The target was the Cyclophilin TM1367-like domain-containing protein.

Target sequence: MGDRQVQISAGNLTVTATLNDLDTANQLWESLPVTGRVEIWGDEIYFSIPVAAEEELDSQETVESGTVAYWPPGSALCLFWGPTPISAPGEIRPASAVNVIGVLDCDPTLLAQVPSGATIIVEKAGG

Starting nanobody, numbered sequentially along the chain: QVQLVESGGGLVQPGGSLRLSCAASGIDFSESPIGWYRQAPGKQRELVARSYPSGYTYYADSVKGRFTISRDNDKSTVYLQMNSLKPEDTAVYYCNIFYFDFPDLEMYESWGQGTQVTVSS

Folding the sequences together gives this model.
């Protein structure tokens, strides 16, 4: 089993991300393709996905730019490129702890061009 | 609907203490970041302290060691204990909360009306 790469299409932007091997990442992989509508919260995109995963033991309250994560309270896939409205200076902080499931393969700040309400599609790469 | 009511402001001498309270209604805020901002006349509003559901707390450098934020989830109330007050702490203090309204998965923000703190001799 090699690295699992997904393609993310959001508005006019197409990028890839590499998933890790956590259980939540496996559940996302088995649910692909997923689609939704972009919600923006500071420098974060999120949308609801059909994955019902529990908070993992190593869930994180802060993340790095380029993180792909799952937020259990909203069953949401999250993409971060900078601070959220609740972030303290110098950190990127989700609404609450997230399961980190991957990393964007590009400059994450490209996501800033994606408008709220755009269609987002995540699918297995190389298909 | 979420409502925030601040209390505890007033006039104190330098070196004095005040305890601000922010009572929330319309939500169980146990899962919400809730914080204190302040705004002095002619200045931008600044984050003073924030309490996170995990127990993590943030303090601005200008108040570290003098202010303590705490929350009582059973009473849906957050407190700001302000010690060793200085004239530069004079401001209107505002309580602020972020929350998601399930099931629509939308982020909301609410502010209180503010409570005046004046530190002068």
């Amino acid at each position: 089993m090699g690295d699992r790469q997904v393609q993310i299409s959001a508005g006019n932007l197409t990028v890839t991300a590499t998933l890790n091997d956590l259980d939540t990442a496996n559940q996302l992989w088995e649910s692909l393709p997923v689609t939704g509508r972009v919600e923006i919260w500071g420098d974060e995109i999120y949308f609801s996905i059909p994955v019902a995963a529990e908070e993992e033991l190593d869930s994180q309250e802060t993340v790095e730019s380029g993180t792909v994560a799952y937020w259990p309270p909203g069953s949401a896939l999250c993409l971060f490129w900078g601070p959220t409205p609740i972030s303290a200076p110098g950190e990127i902080r989700p609404a609450s702890a997230v399961n980190v499931i991957g990393v964007l393969d590009c400059d994450p700040t490209l996501l800033a061009q994606v408008p709220s309400g755009a269609t987002i599609i995540v699918e297995k790469a190389g298909g | 609907q979420v409502q925030l009511v601040e209390s505890g402001g007033g006039l104190v001498q330098p070196g004095g203490s005040l305890r601000l309270s922010c009572a929330a209604s319309g939500i169980d805020f146990s899962e919400s970041p809730i914080g204190w901002y302040r705004q002095a006349p002619g200045k931008q509003r600044e984050l003073v302290a924030r309490s996170y559901p995990s127990g993590y707390t943030y303090y601005a450098d200008s108040v570290k060691g003098r202010f303590t934020i705490s929350r009582d989830n059973d009473k849906s109330t957050v407190y700001l204990q302000m010690n060793s007050l200085k004239p530069e702490d004079t401001a209107v203090y505002y309580c602020n909360i972020f929350y998601f309204d399930f099931p629509d998965l939308e982020m909301y923000e609410s502010w209180g009306q503010g409570t005046q703190v004046t530190v002068s001799s």

All structures and changes in binding described here were computational predictions, and none was checked by experiment.

## Mutant 1: R50D and L105M

Combining R50D in the nanobody's CDR2 with L105M in CDR3 gave a large predicted loss against the starting template. Binder R50 had only grazed target P85 and I86, while L105 had packed against target Y46, S48 and G74 and hydrogen-bonded to Y46 through its backbone. The mutant could not be placed reliably on the target, and neither substitution could be blamed individually.

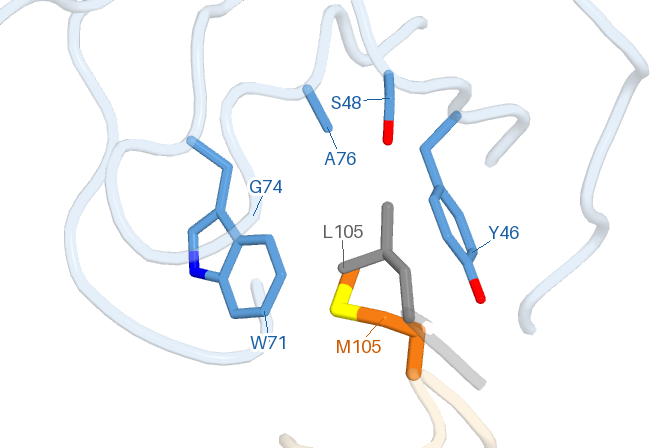
L105M is shown with the old side chain in gray, the new one in orange, and target Y46, S48, W71, G74 and A76 in blue. Each close-up shows one of several predicted models, with close polar atoms joined by dashes; the text goes by what most predictions agree on, which may be fewer bonds.

## Mutant 2: F100I and M107A

For the CDR3 pair F100I and M107A, the predicted effect was strongly negative. In the template, binder F100 lay against target Y46 and W71, and M107 against target W41. Shrinking both side chains may have left these aromatic residues poorly covered, although no dependable model of the complex emerged to show this.

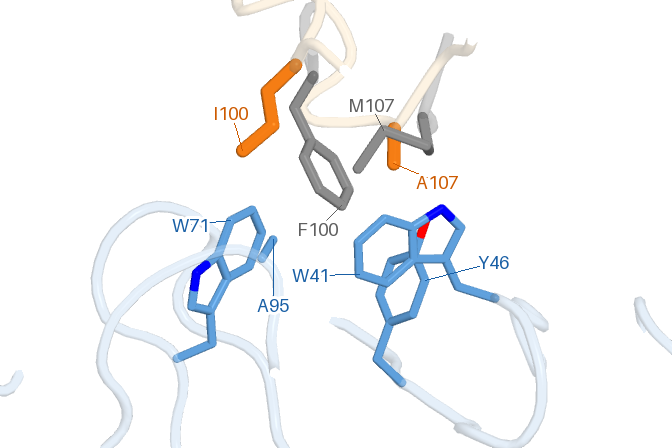
F100I and M107A are shown with target W41, Y46, W71 and A95.

## Mutant 3: F100L

F100L alone produced a predicted loss. Leucine still reached target W71 but not Y46. Elsewhere in the binder, F102 lost its contact with W71, and M107 gained one with target A95. The result suggested that a flat ring suited this aromatic surface better than a branched aliphatic side chain.

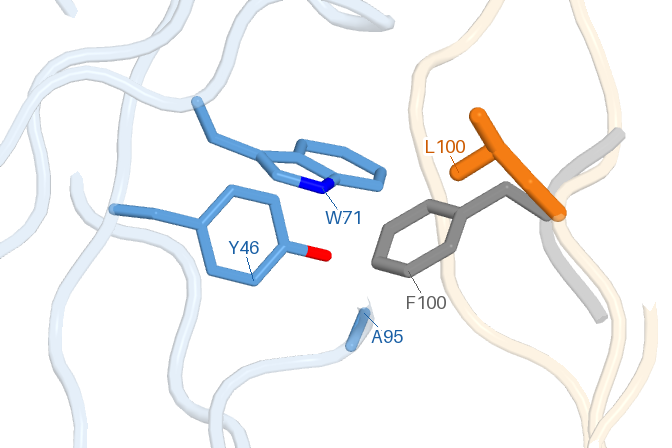
F100L is shown beside target Y46, W71 and A95.

## Mutant 4: Y58V and F102W

Y58V in CDR2, together with F102W in CDR3, led to a large predicted loss. Binder Y58 had rested on target A88 and P89, and F102 on target W71 and P73. Valine may have been too short or tryptophan too bulky, but the mutant's placement was uncertain and the two effects were not separated.

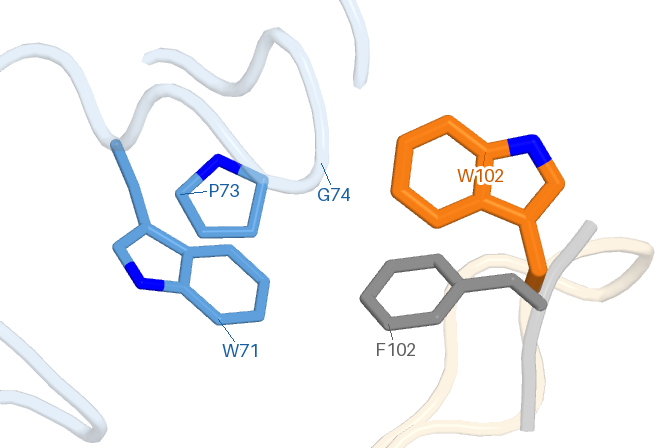
F102W is shown near target W71, P73 and G74.

## Mutant 5: F102H

The predicted effect of F102H was neutral, and the template was kept. Histidine retained the contact with target P73 but lost W71. Binder F100 shifted from target Y46 to G74, L105 stopped packing against Y46, and the M107 backbone gained a hydrogen bond to Y46. These exchanges may have roughly cancelled.

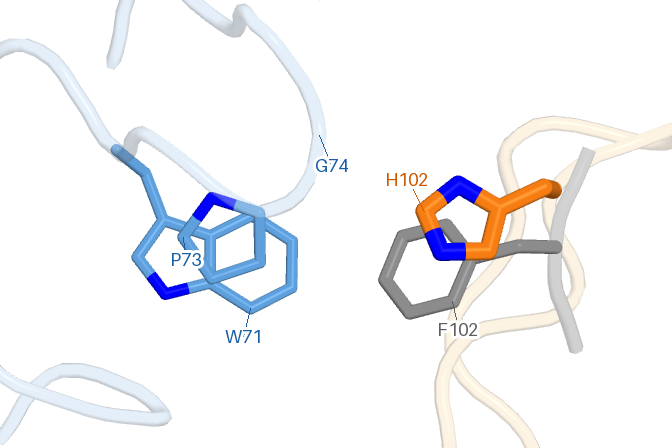
F102H is shown with target W71, P73 and G74.

## Mutant 6: Y58D

Y58D caused a large predicted loss. It removed the ring that had covered target A88 and P89, and no reliable binding arrangement was found. A short, charged aspartate was probably a poor partner for these nonpolar side chains.

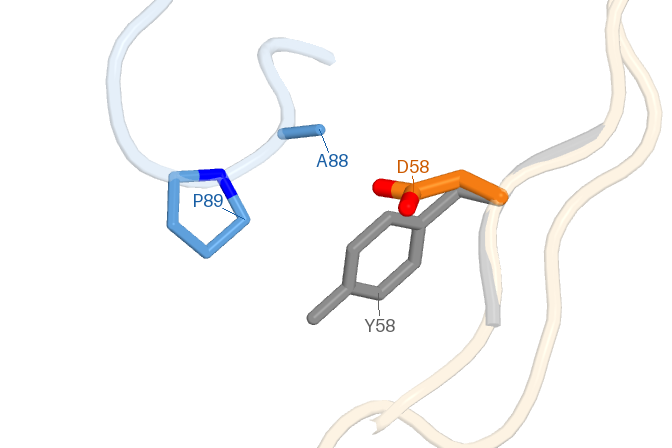
Y58D is overlaid on the template's pose beside target A88 and P89.

## Mutant 7: F98D

In CDR3, F98D had a strongly negative predicted effect. The phenylalanine had sat against a hydrophobic patch formed by target W41, P85 and I86, whereas the mutant had no well-defined position on the target. Aspartate would be expected to give up that packing and to be costly to bury away from water.

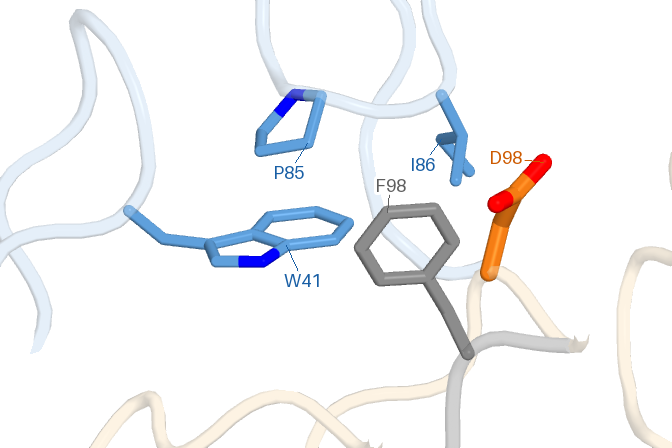
F98D is overlaid on the template's pose with target W41, P85 and I86.

## Mutant 8: L105G

L105G yielded a predicted gain, and the mutant became the template. Glycine only brushed target Y46, giving up leucine's backbone hydrogen bond to it and the packing against Y46, S48 and G74. Binder M107 now made a backbone hydrogen bond to Y46, E106 reached target E39, F100 moved from Y46 to G74, and F102 lost target W71.

Glycine's flexibility may have let CDR3 settle more favorably. However, several of the same shifts had accompanied the neutral F102H, so the contacts did not fully explain the gain.

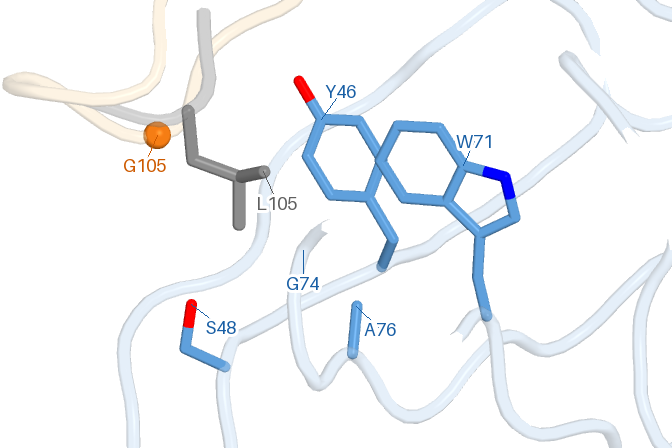
L105G is shown among target Y46, S48, W71, G74 and A76.

## Mutant 9: E106K

On the new template, the predicted effect of E106K was positive, and the substitution was carried forward. Binder E106 had pressed against target E39, bringing like charges close together. Lysine preserved the packing and formed a salt bridge with E39, so the gain probably came from replacing repulsion with attraction.

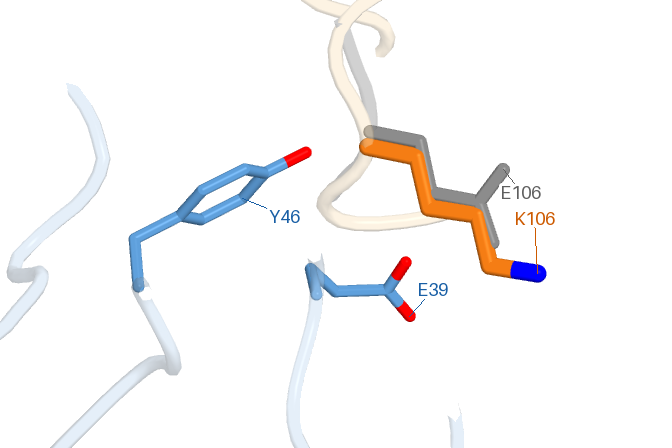
E106K is shown next to target E39 and Y46.

## Mutant 10: M107Y

M107Y resulted in a predicted loss. Tyrosine kept methionine's contact with target W41 and its backbone hydrogen bond to target Y46, and added packing against Y46, W71 and A95. The broader contact did not account for the outcome, though a rigid ring may have fitted less comfortably than flexible methionine.

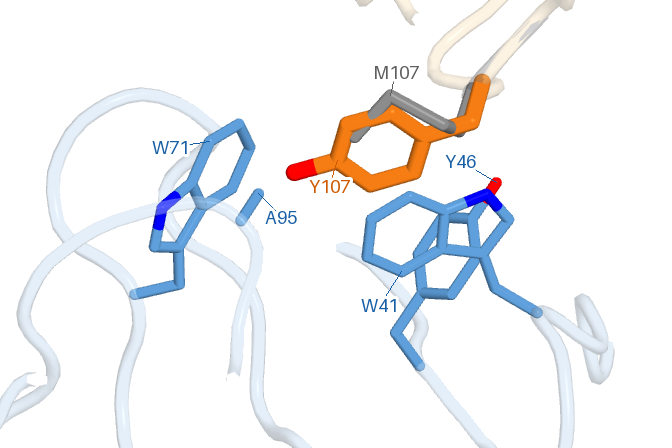
M107Y is shown with target W41, Y46, W71 and A95.

## Mutant 11: Y58K

With Y58K, the predicted effect was strongly negative. Tyrosine had lain across target A88 and P89, but lysine made only marginal contact with A88. Since either charge had now fared badly here, loss of the ring's packing seemed a likelier cause than the sign of the charge.

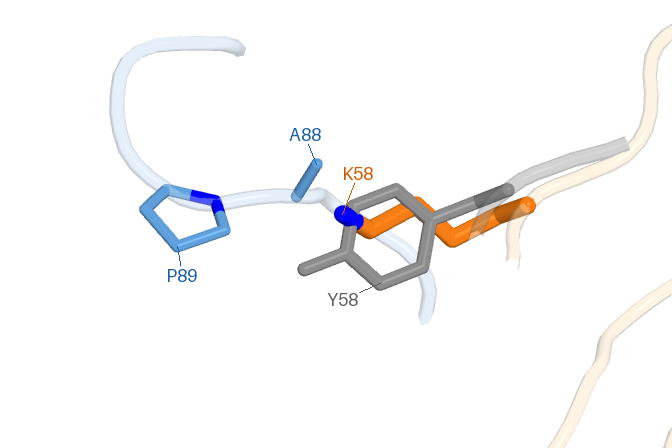
Y58K is shown beside target A88 and P89.

## Mutant 12: P53V

The CDR2 substitution P53V brought a predicted gain and joined the template. Proline had made no consistent contact with the target, whereas valine packed against target S96. This added contact was a plausible source of the gain, and relief of proline's backbone constraint may also have helped.

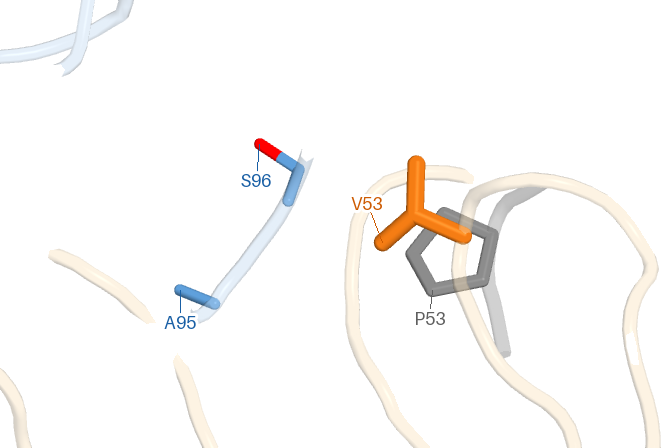
P53V is shown near target A95 and S96.

## Mutant 13: F98Y

F98Y left predicted binding essentially unchanged and was not adopted. Tyrosine contacted target W41, P85 and I86, just as phenylalanine had. The shared ring apparently supplied what this patch needed, and the hydroxyl offered no evident benefit.

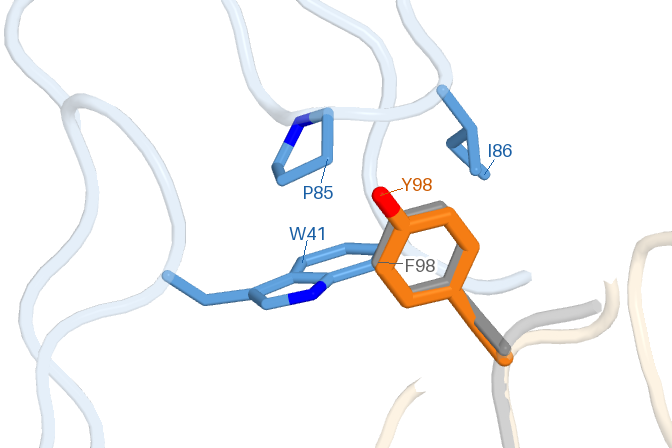
F98Y is shown with target W41, P85 and I86.

## Mutant 14: F98M

At the same position, F98M gave a large predicted loss. Without the ring that had engaged target W41, P85 and I86, the complex could not be modelled with confidence. Taken with the aspartate and tyrosine mutants, this suggested that the site required an aromatic shape and that hydrophobicity alone was insufficient.

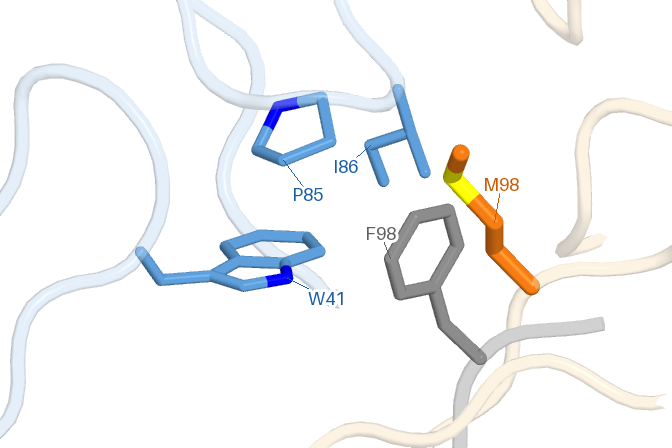
F98M is shown alongside target W41, P85 and I86.

## Mutant 15: Y56S and F102H

Pairing Y56S in CDR2 with F102H in CDR3 had a positive predicted effect, and both were retained. Serine gave up tyrosine's packing against target R93 and lightly touched target E61, against which binder S54 now packed. Where F102 had by then only skimmed target P73, histidine hydrogen-bonded to that residue's backbone.

Either change could have contributed. F102H alone had been neutral, but on an earlier template and without this hydrogen bond, so the gain could not be assigned to Y56S.

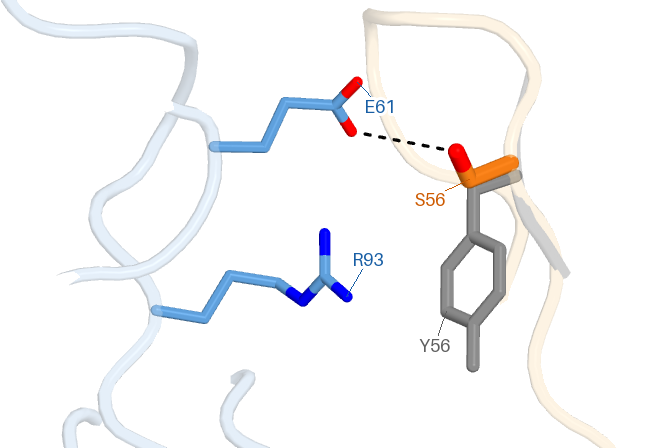
Y56S is shown with target E61 and R93.

## The resulting design

The best design carried P53V, Y56S, F102H, L105G and E106K. It showed a large predicted gain over the starting nanobody, and its interface was modelled with confidence.

Final sequence: QVQLVESGGGLVQPGGSLRLSCAASGIDFSESPIGWYRQAPGKQRELVARSYVSGSTYYADSVKGRFTISRDNDKSTVYLQMNSLKPEDTAVYYCNIFYFDHPDGKMYESWGQGTQVTVSS

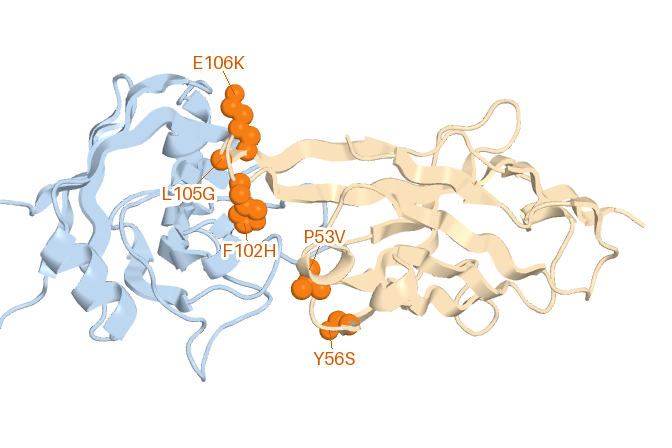
The whole final complex is shown with the target in pale blue, the binder in pale orange, and side chains that differ from the start as orange spheres.

## What the predictions favored

The predictions favored aromatic side chains at three binder positions: phenylalanine or tyrosine at 98 against target W41, P85 and I86; tyrosine at 58 against target A88 and P89; and phenylalanine at 100 against target W71. Methionine was preferred to tyrosine at 107, beside target W41. Binder P33, R50 and Y52 also contacted target I86, and S54 hydrogen-bonded to target E61, but none of these was varied alone.

Around this core, the predictions favored valine at binder position 53 near target S96, a small, flexible glycine at 105, and lysine at 106 facing target E39, although the final model showed only packing there and no salt bridge. Serine at 56 and histidine at 102 were supported as a pair.

The predictions argued against charged residues at binder position 58, nonaromatic replacements at 98 or 100, and an acidic side chain next to target E39. They also cautioned against adding bulk merely to enlarge the interface, since tyrosine at 107 touched more of the target yet gave a predicted loss.